Biochemist: The target is a DUF503 domain-containing protein, or possibly one domain of it: MKKTFELTHPKIKIDRMVESVKHEVKKYLKRERNKTLPEGADYWDFDCKIGKSAQTADVIHVATISQQIDTLITEGVTSFYLEVLVKPAIRTFEEKE

The starting design is an 88-residue minibinder: GKKKIIKGLKKLASKFLKKAKDEEIREQANSIRNVDDDDTLLALLLKAMDLKNDAKEMSKKAYKKYSKEIDKLIAEAVKLIEEAEANQ

This is the structural model for those sequences.
């Protein structure tokens, strides 16, 4: 997913728009995590970037997306860029069992 | 109402899948094609706004062709959201 989210509409409070965007991101992550893994992979991981624009986006951890959105809203943005690229990954501790 | 918005979104998404070459636009149109009654009015509003941005990114011709129909879906979704909030 590489997407610019528009957060404003004249008749909808920004907090409502932000809540809906966060929900859609969580749905996307859940869907991608549940996809059939390729052989040799233990789980789906994600490379994430967020910022005011694609050009100014910073690397973040997938677990911090909601908090990073809140930080941008506090800075007064009306739109933001989010990049969430799925990749297969291998756990080092889960295979002890 | 909501069912009319869902029908309109699905119809537009299918048209976008026939014309769009950009993979991100196609992925989004496919997701919008699969909306149903379980989606909230806010989710449907966001998806309509997404289609308007996709049309603009596709071409000026696509934006001019589809923006009026998309704006009708946005307006209907906003109306229903406002009615739901008035009952709170």
């Amino acid at each position: 997913m590489k997407k610019t989210f528009e957060l404003t509409h004249p008749k909808i409070k920004i907090d409502r728009m932000v809540e809906s965007v966060k929900h859609e991101v969580k749905k996307y992550l859940k869907r991608e995590r549940n996809k059939t893994l390729p052989e040799g992979a233990d789980y789906w991981d994600f490379d994430c970037k967020i910022g005011k624009s694609a050009q100014t986006a910073d690397v973040i951890h997938v677990a911090t997306i909601s908090q990073q959105i809140d930080t941008l809203i506090t800075e007064g943005v009306t739109s933001f860029y989010l990049e969430v690229l799925v990749k297969p990954a291998i756990r080092t501790f889960e295979e002890k069992e | 109402g909501k069912k009319k918005i869902i029908k309109g979104l699905k119809k537009l998404a299918s048209k976008f899948l026939k014309k769009a070459k950009d993979e991100e636009i196609r992925e989004q149109a496919n997701s919008i094609r699969n909306v149903d009654d379980d989606d909230t009015l806010l989710a449907l509003l966001l998806k309509a706004m997404d289609l308007k941005n996709d049309a603009k990114e596709m071409s000026k011709k696509a934006y001019k062709k589809y923006s009026k129909e998309i704006d009708k879906l946005i307006a209907e979704a906003v109306k229903l959201i406002e009615e739901a909030e008035a009952n709170q």

What does the site look like?

Structural biologist: The target's strands contribute Met1 through Thr4 and Glu6, and its loops add Thr8, His9, Lys11 and Ile12. Its helical surface presents Arg16, Met17, Ser20, Val21, Glu24, Lys27, Tyr28 and Arg31. Every structure and effect on binding here is computed, not measured.

Biochemist: What does E24Q do in the binder's second helix?

Structural biologist: It ranks lower, so the start remains the running best. The mutation removes a negative charge, but neither design is placed reliably on the target, so contacts cannot explain the drop.

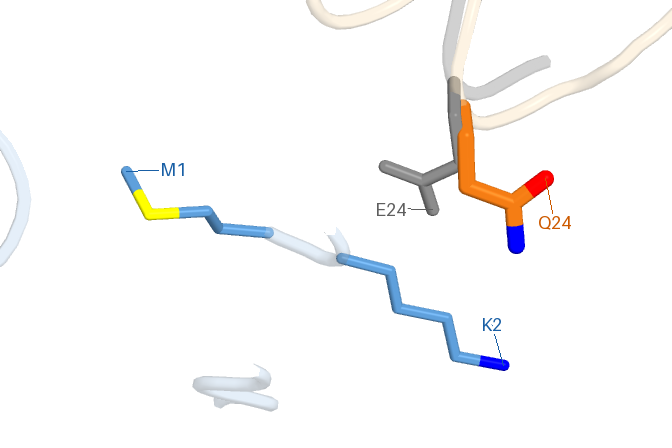
E24Q is shown with the old side chain gray, the new one orange, and target Met1 and Lys2 blue. Here and below, any dashes link polar atoms that lie close in one sampled model; the text counts only contacts that most of the models share.

Biochemist: And S31E in helix 2, with N53Q in helix 3?

Structural biologist: The pair is predicted to boost binding and becomes the running best. A credible pose emerges, with binder Glu31 forming a salt bridge to target Arg31, though near the like-charged target Glu32. Binder Gln53 only grazes target Thr4. Neither mutation can take sole credit.

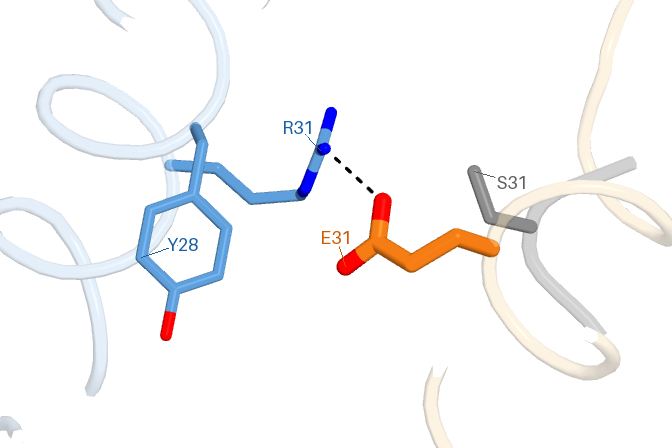
S31E is shown with target Tyr28 and Arg31.

Biochemist: What about E24R?

Structural biologist: That variant ranks far lower. Binder Glu24 rests against target Lys2, whereas arginine leaves the pose uncertain. A positive charge beside that lysine is probably unfavorable.

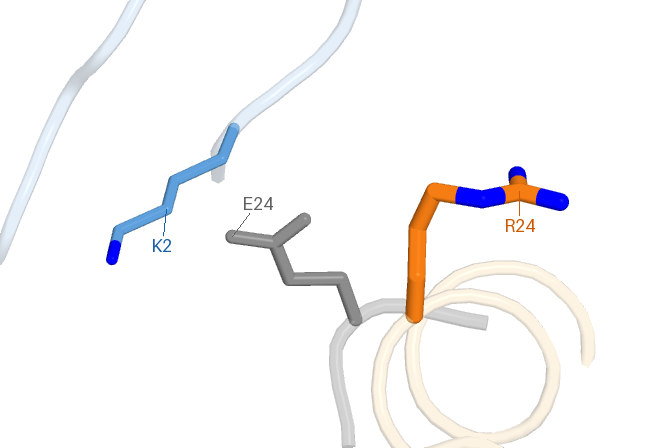
E24R appears beside target Lys2.

Biochemist: How does Q28M fare, also in helix 2?

Structural biologist: It is predicted to diminish binding sharply. Binder Gln28 hydrogen-bonds to target Lys3, and the methionine variant has no dependable placement, plausibly because it lacks that polar amide.

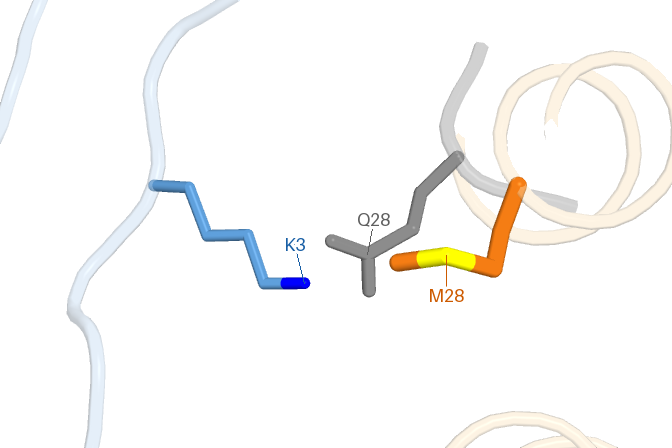
Q28M is shown with target Lys3.

Biochemist: What about L42H and M49L together in helix 3?

Structural biologist: They rank far lower. In the running best, Leu42 lies against target Arg16 and Ser20, and Met49 against target Glu6 and Met17. The variant cannot be placed reliably. Polar histidine, branched leucine or both may disturb that packing.

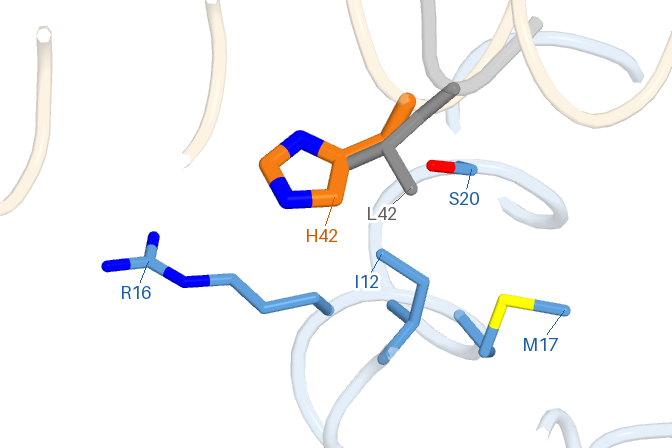
L42H appears with target Ile12, Arg16, Met17 and Ser20.

Biochemist: And E27R in helix 2?

Structural biologist: Predicted binding is essentially unchanged, and the mutation is not kept. Binder Glu27 only brushes target Met1 and Tyr28, and arginine finds no lasting partner, so little seems at stake.

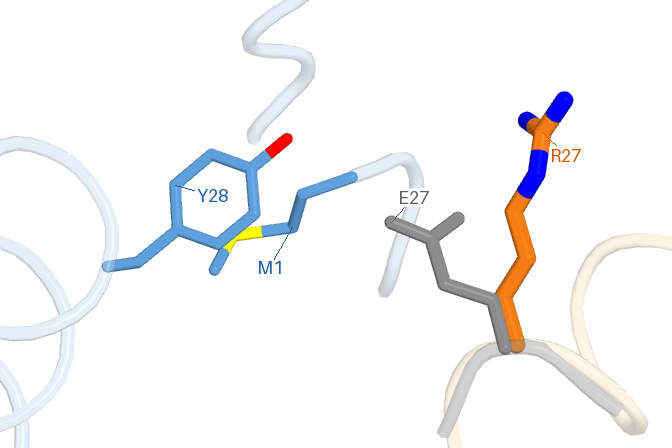
E27R is shown with target Met1 and Tyr28.

Biochemist: What happens when L42A is paired with I81A in helix 4?

Structural biologist: The variant ranks lower. Binder Leu42 contacts target Arg16 and Ser20, while Ile81 meets target Ile12. With alanines the pose becomes uncertain, suggesting lost packing, though the two effects cannot be separated.

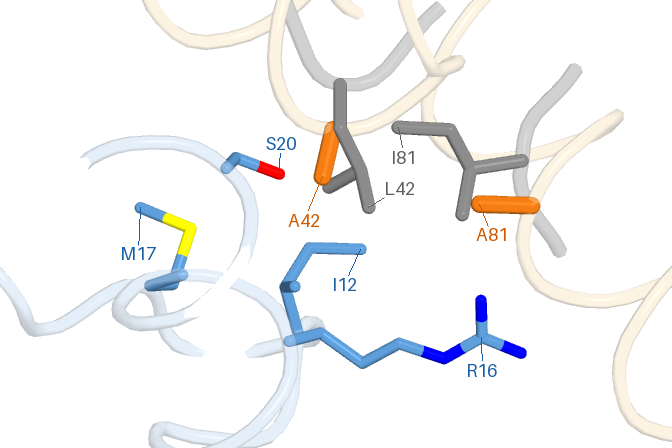
L42A and I81A appear with target Ile12, Arg16, Met17 and Ser20.

Biochemist: How about A43K in helix 3?

Structural biologist: It is predicted to diminish binding greatly. Binder Ala43 sits against target Glu24. Lysine might seem a good partner for that acid, yet it yields no trustworthy pose, perhaps because it is too bulky.

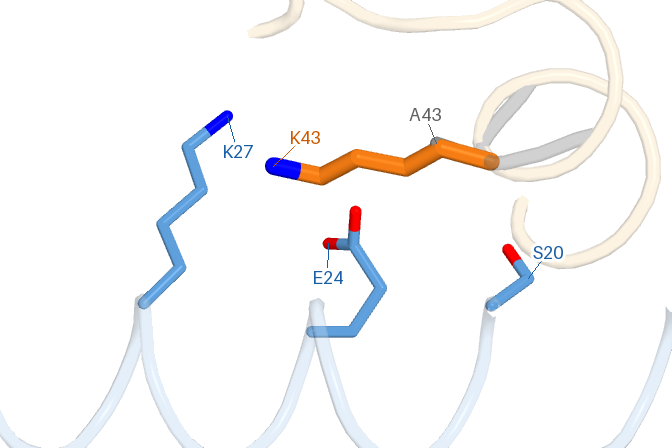
A43K is laid onto the earlier design's pose, with target Ser20, Glu24 and Lys27.

Biochemist: And E82D in helix 4?

Structural biologist: This ranks far lower. Binder Glu82 leans on target Lys11, while aspartate leaves the placement unresolved. Since the charge is the same, shorter reach is a likely cause.

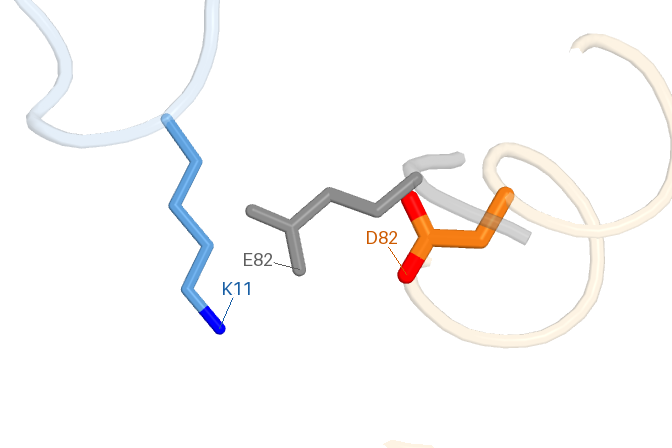
E82D is shown with target Lys11.

Biochemist: What does D50S do in helix 3?

Structural biologist: It ranks higher and is carried forward. Binder Asp50's salt bridge with target Lys3 gives way to a hydrogen bond from serine, and binder Val78 gains packing against target Ile12. The smaller, neutral residue may let the binder settle better.

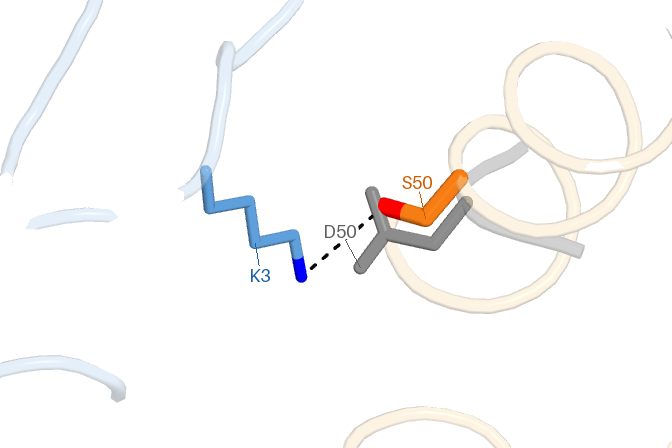
D50S appears beside target Lys3.

Biochemist: What about A43E?

Structural biologist: The mutation is predicted to diminish binding. In place of alanine's contact with target Glu24, glutamate makes a backbone hydrogen bond with target Ser20, packs and hydrogen-bonds with His23, and forms a salt bridge with Lys27. Elsewhere, binder Asp39 is no longer near the like-charged target Glu24, but binder Glu24 loses its hydrogen bond to the target's Lys2 backbone. Together with A43K, this suggests that larger side chains of either charge disturb the fit.

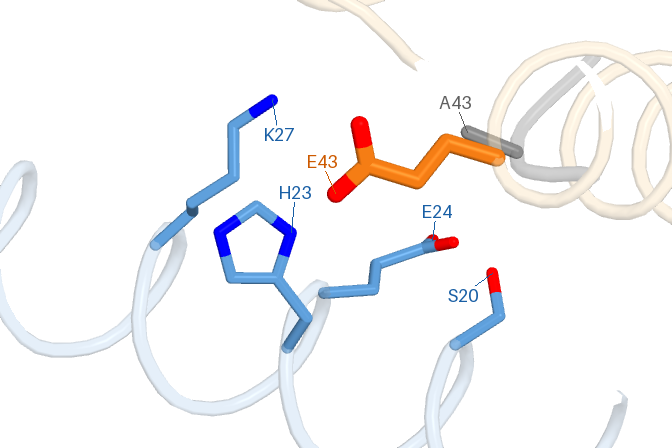
A43E is shown with target Ser20, His23, Glu24 and Lys27.

Biochemist: And E24D on the binder?

Structural biologist: It ranks higher, giving a new running best. Aspartate still rests against target Lys2 but lacks the backbone hydrogen bond, and binder Ala43 loses contact with target Glu24. Those losses do not explain the gain. Still, both acids outrank the alternatives compared with glutamate, suggesting that negative charge suits this spot.

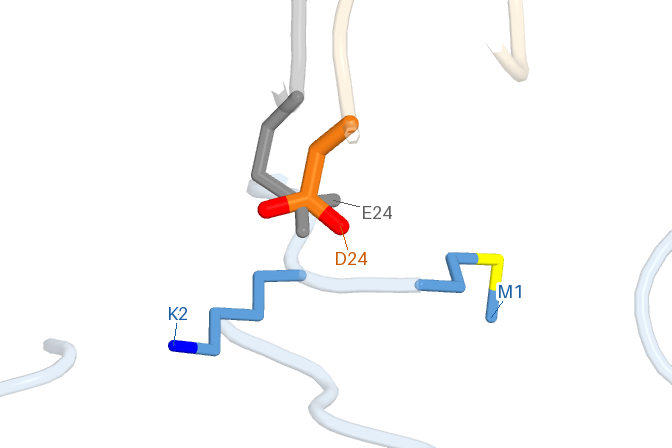
E24D appears with target Met1 and Lys2.

Biochemist: How does E82K fare?

Structural biologist: It is predicted to boost binding and is kept. Where glutamate simply lies against target Lys11, lysine donates a hydrogen bond to that residue's backbone. A long side chain with a donor tip seems useful, which also fits E82D.

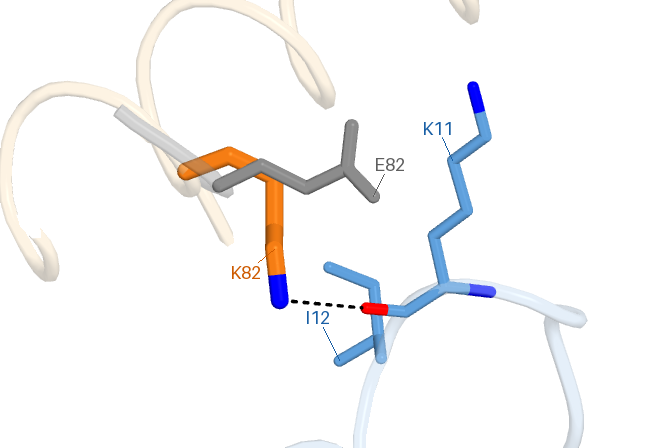
E82K is shown with target Lys11 and Ile12.

Biochemist: What about L42I?

Structural biologist: It ranks about level, so leucine stays. Binder Leu42 here touches target Arg16, while isoleucine also reaches Met17 and Ser20, and binder Leu46 picks up target Met17. The added contacts bring no clear benefit.

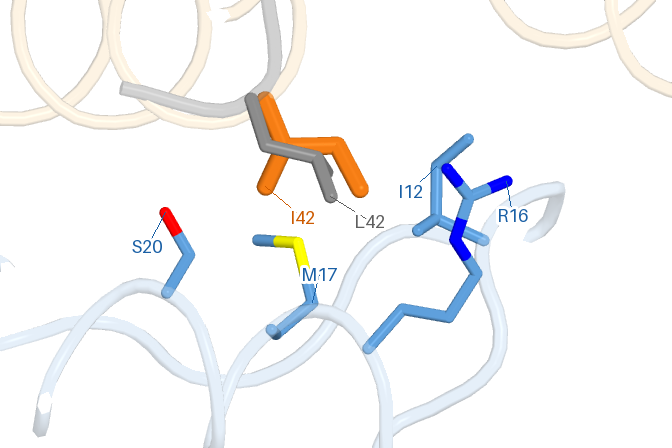
L42I appears with target Ile12, Arg16, Met17 and Ser20.

Biochemist: And K47R in helix 3?

Structural biologist: That variant ranks far lower. Both side chains form a salt bridge with target Glu24, but arginine also comes close to target Lys3. Repulsion between those positive charges may be responsible.

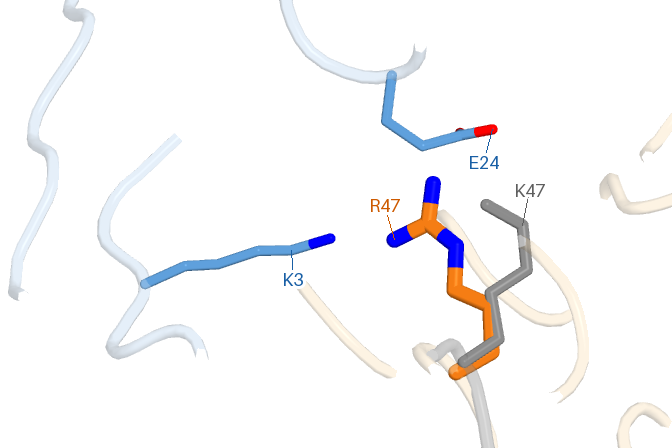
K47R is shown with target Lys3 and Glu24.

Biochemist: What does Q28N do?

Structural biologist: It is predicted to boost binding and joins the running best. Like glutamine, asparagine hydrogen-bonds and packs with target Lys3, so the contacts leave the gain unexplained. Given Q28M, the amide probably matters.

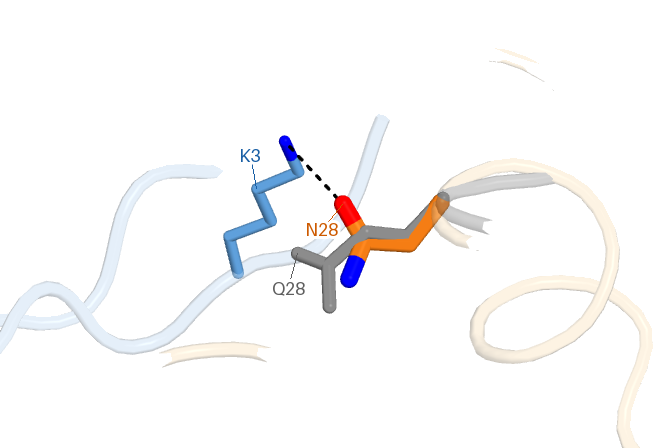
Q28N appears beside target Lys3.

Biochemist: Which design is best overall?

Structural biologist: The one carrying E24D, Q28N, S31E, D50S, N53Q and E82K ranks far higher than the start and has a confidently predicted interface. Its sequence is: GKKKIIKGLKKLASKFLKKAKDEDIRENANEIRNVDDDDTLLALLLKAMSLKQDAKEMSKKAYKKYSKEIDKLIAEAVKLIKEAEANQ

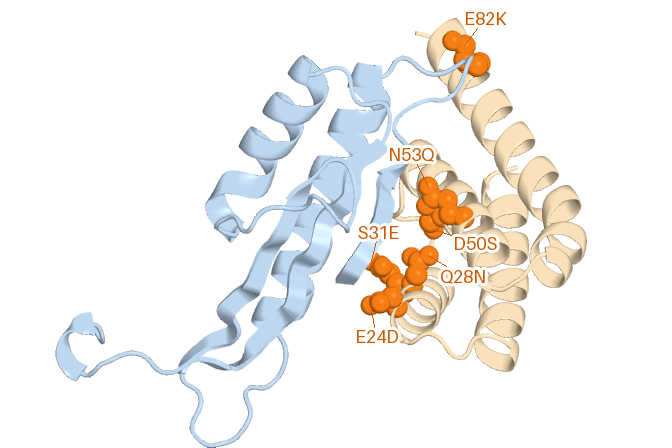
The final complex shows the target in pale blue and the binder in pale orange, with side chains that differ from the start as orange spheres.

Biochemist: So what does this target want from a binder?

Structural biologist: The predictions favor nonpolar packing flanked by well-placed polar groups. In binder helix 3, Leu42, Leu45, Leu46 and Met49 cover the patch around target Arg16, Met17, Ser20 and Val21, with isoleucine tolerated at 42. Binder Lys47 pairs with target Glu24, Gln53 hydrogen-bonds to the target's Thr4 backbone, and serine is preferred over aspartate at 50.

In helix 2, they favor a short acid at 24 beside target Lys2 and a short amide at 28 for target Lys3. Binder Glu31 forms salt bridges with target Lys3 and Arg31. In helix 4, Val78 and Ile81 meet target Ile12, Lys82 reaches the target's Lys11 backbone, and Glu85 pairs with target Arg16. Several of these roles rest on modelled contacts, with no single mutation isolating them.

The predictions disfavor losing the acid at binder position 24, methionine at 28, large charged residues at 43, arginine at 47 and aspartate at 82, as well as the pairs L42H with M49L and L42A with I81A.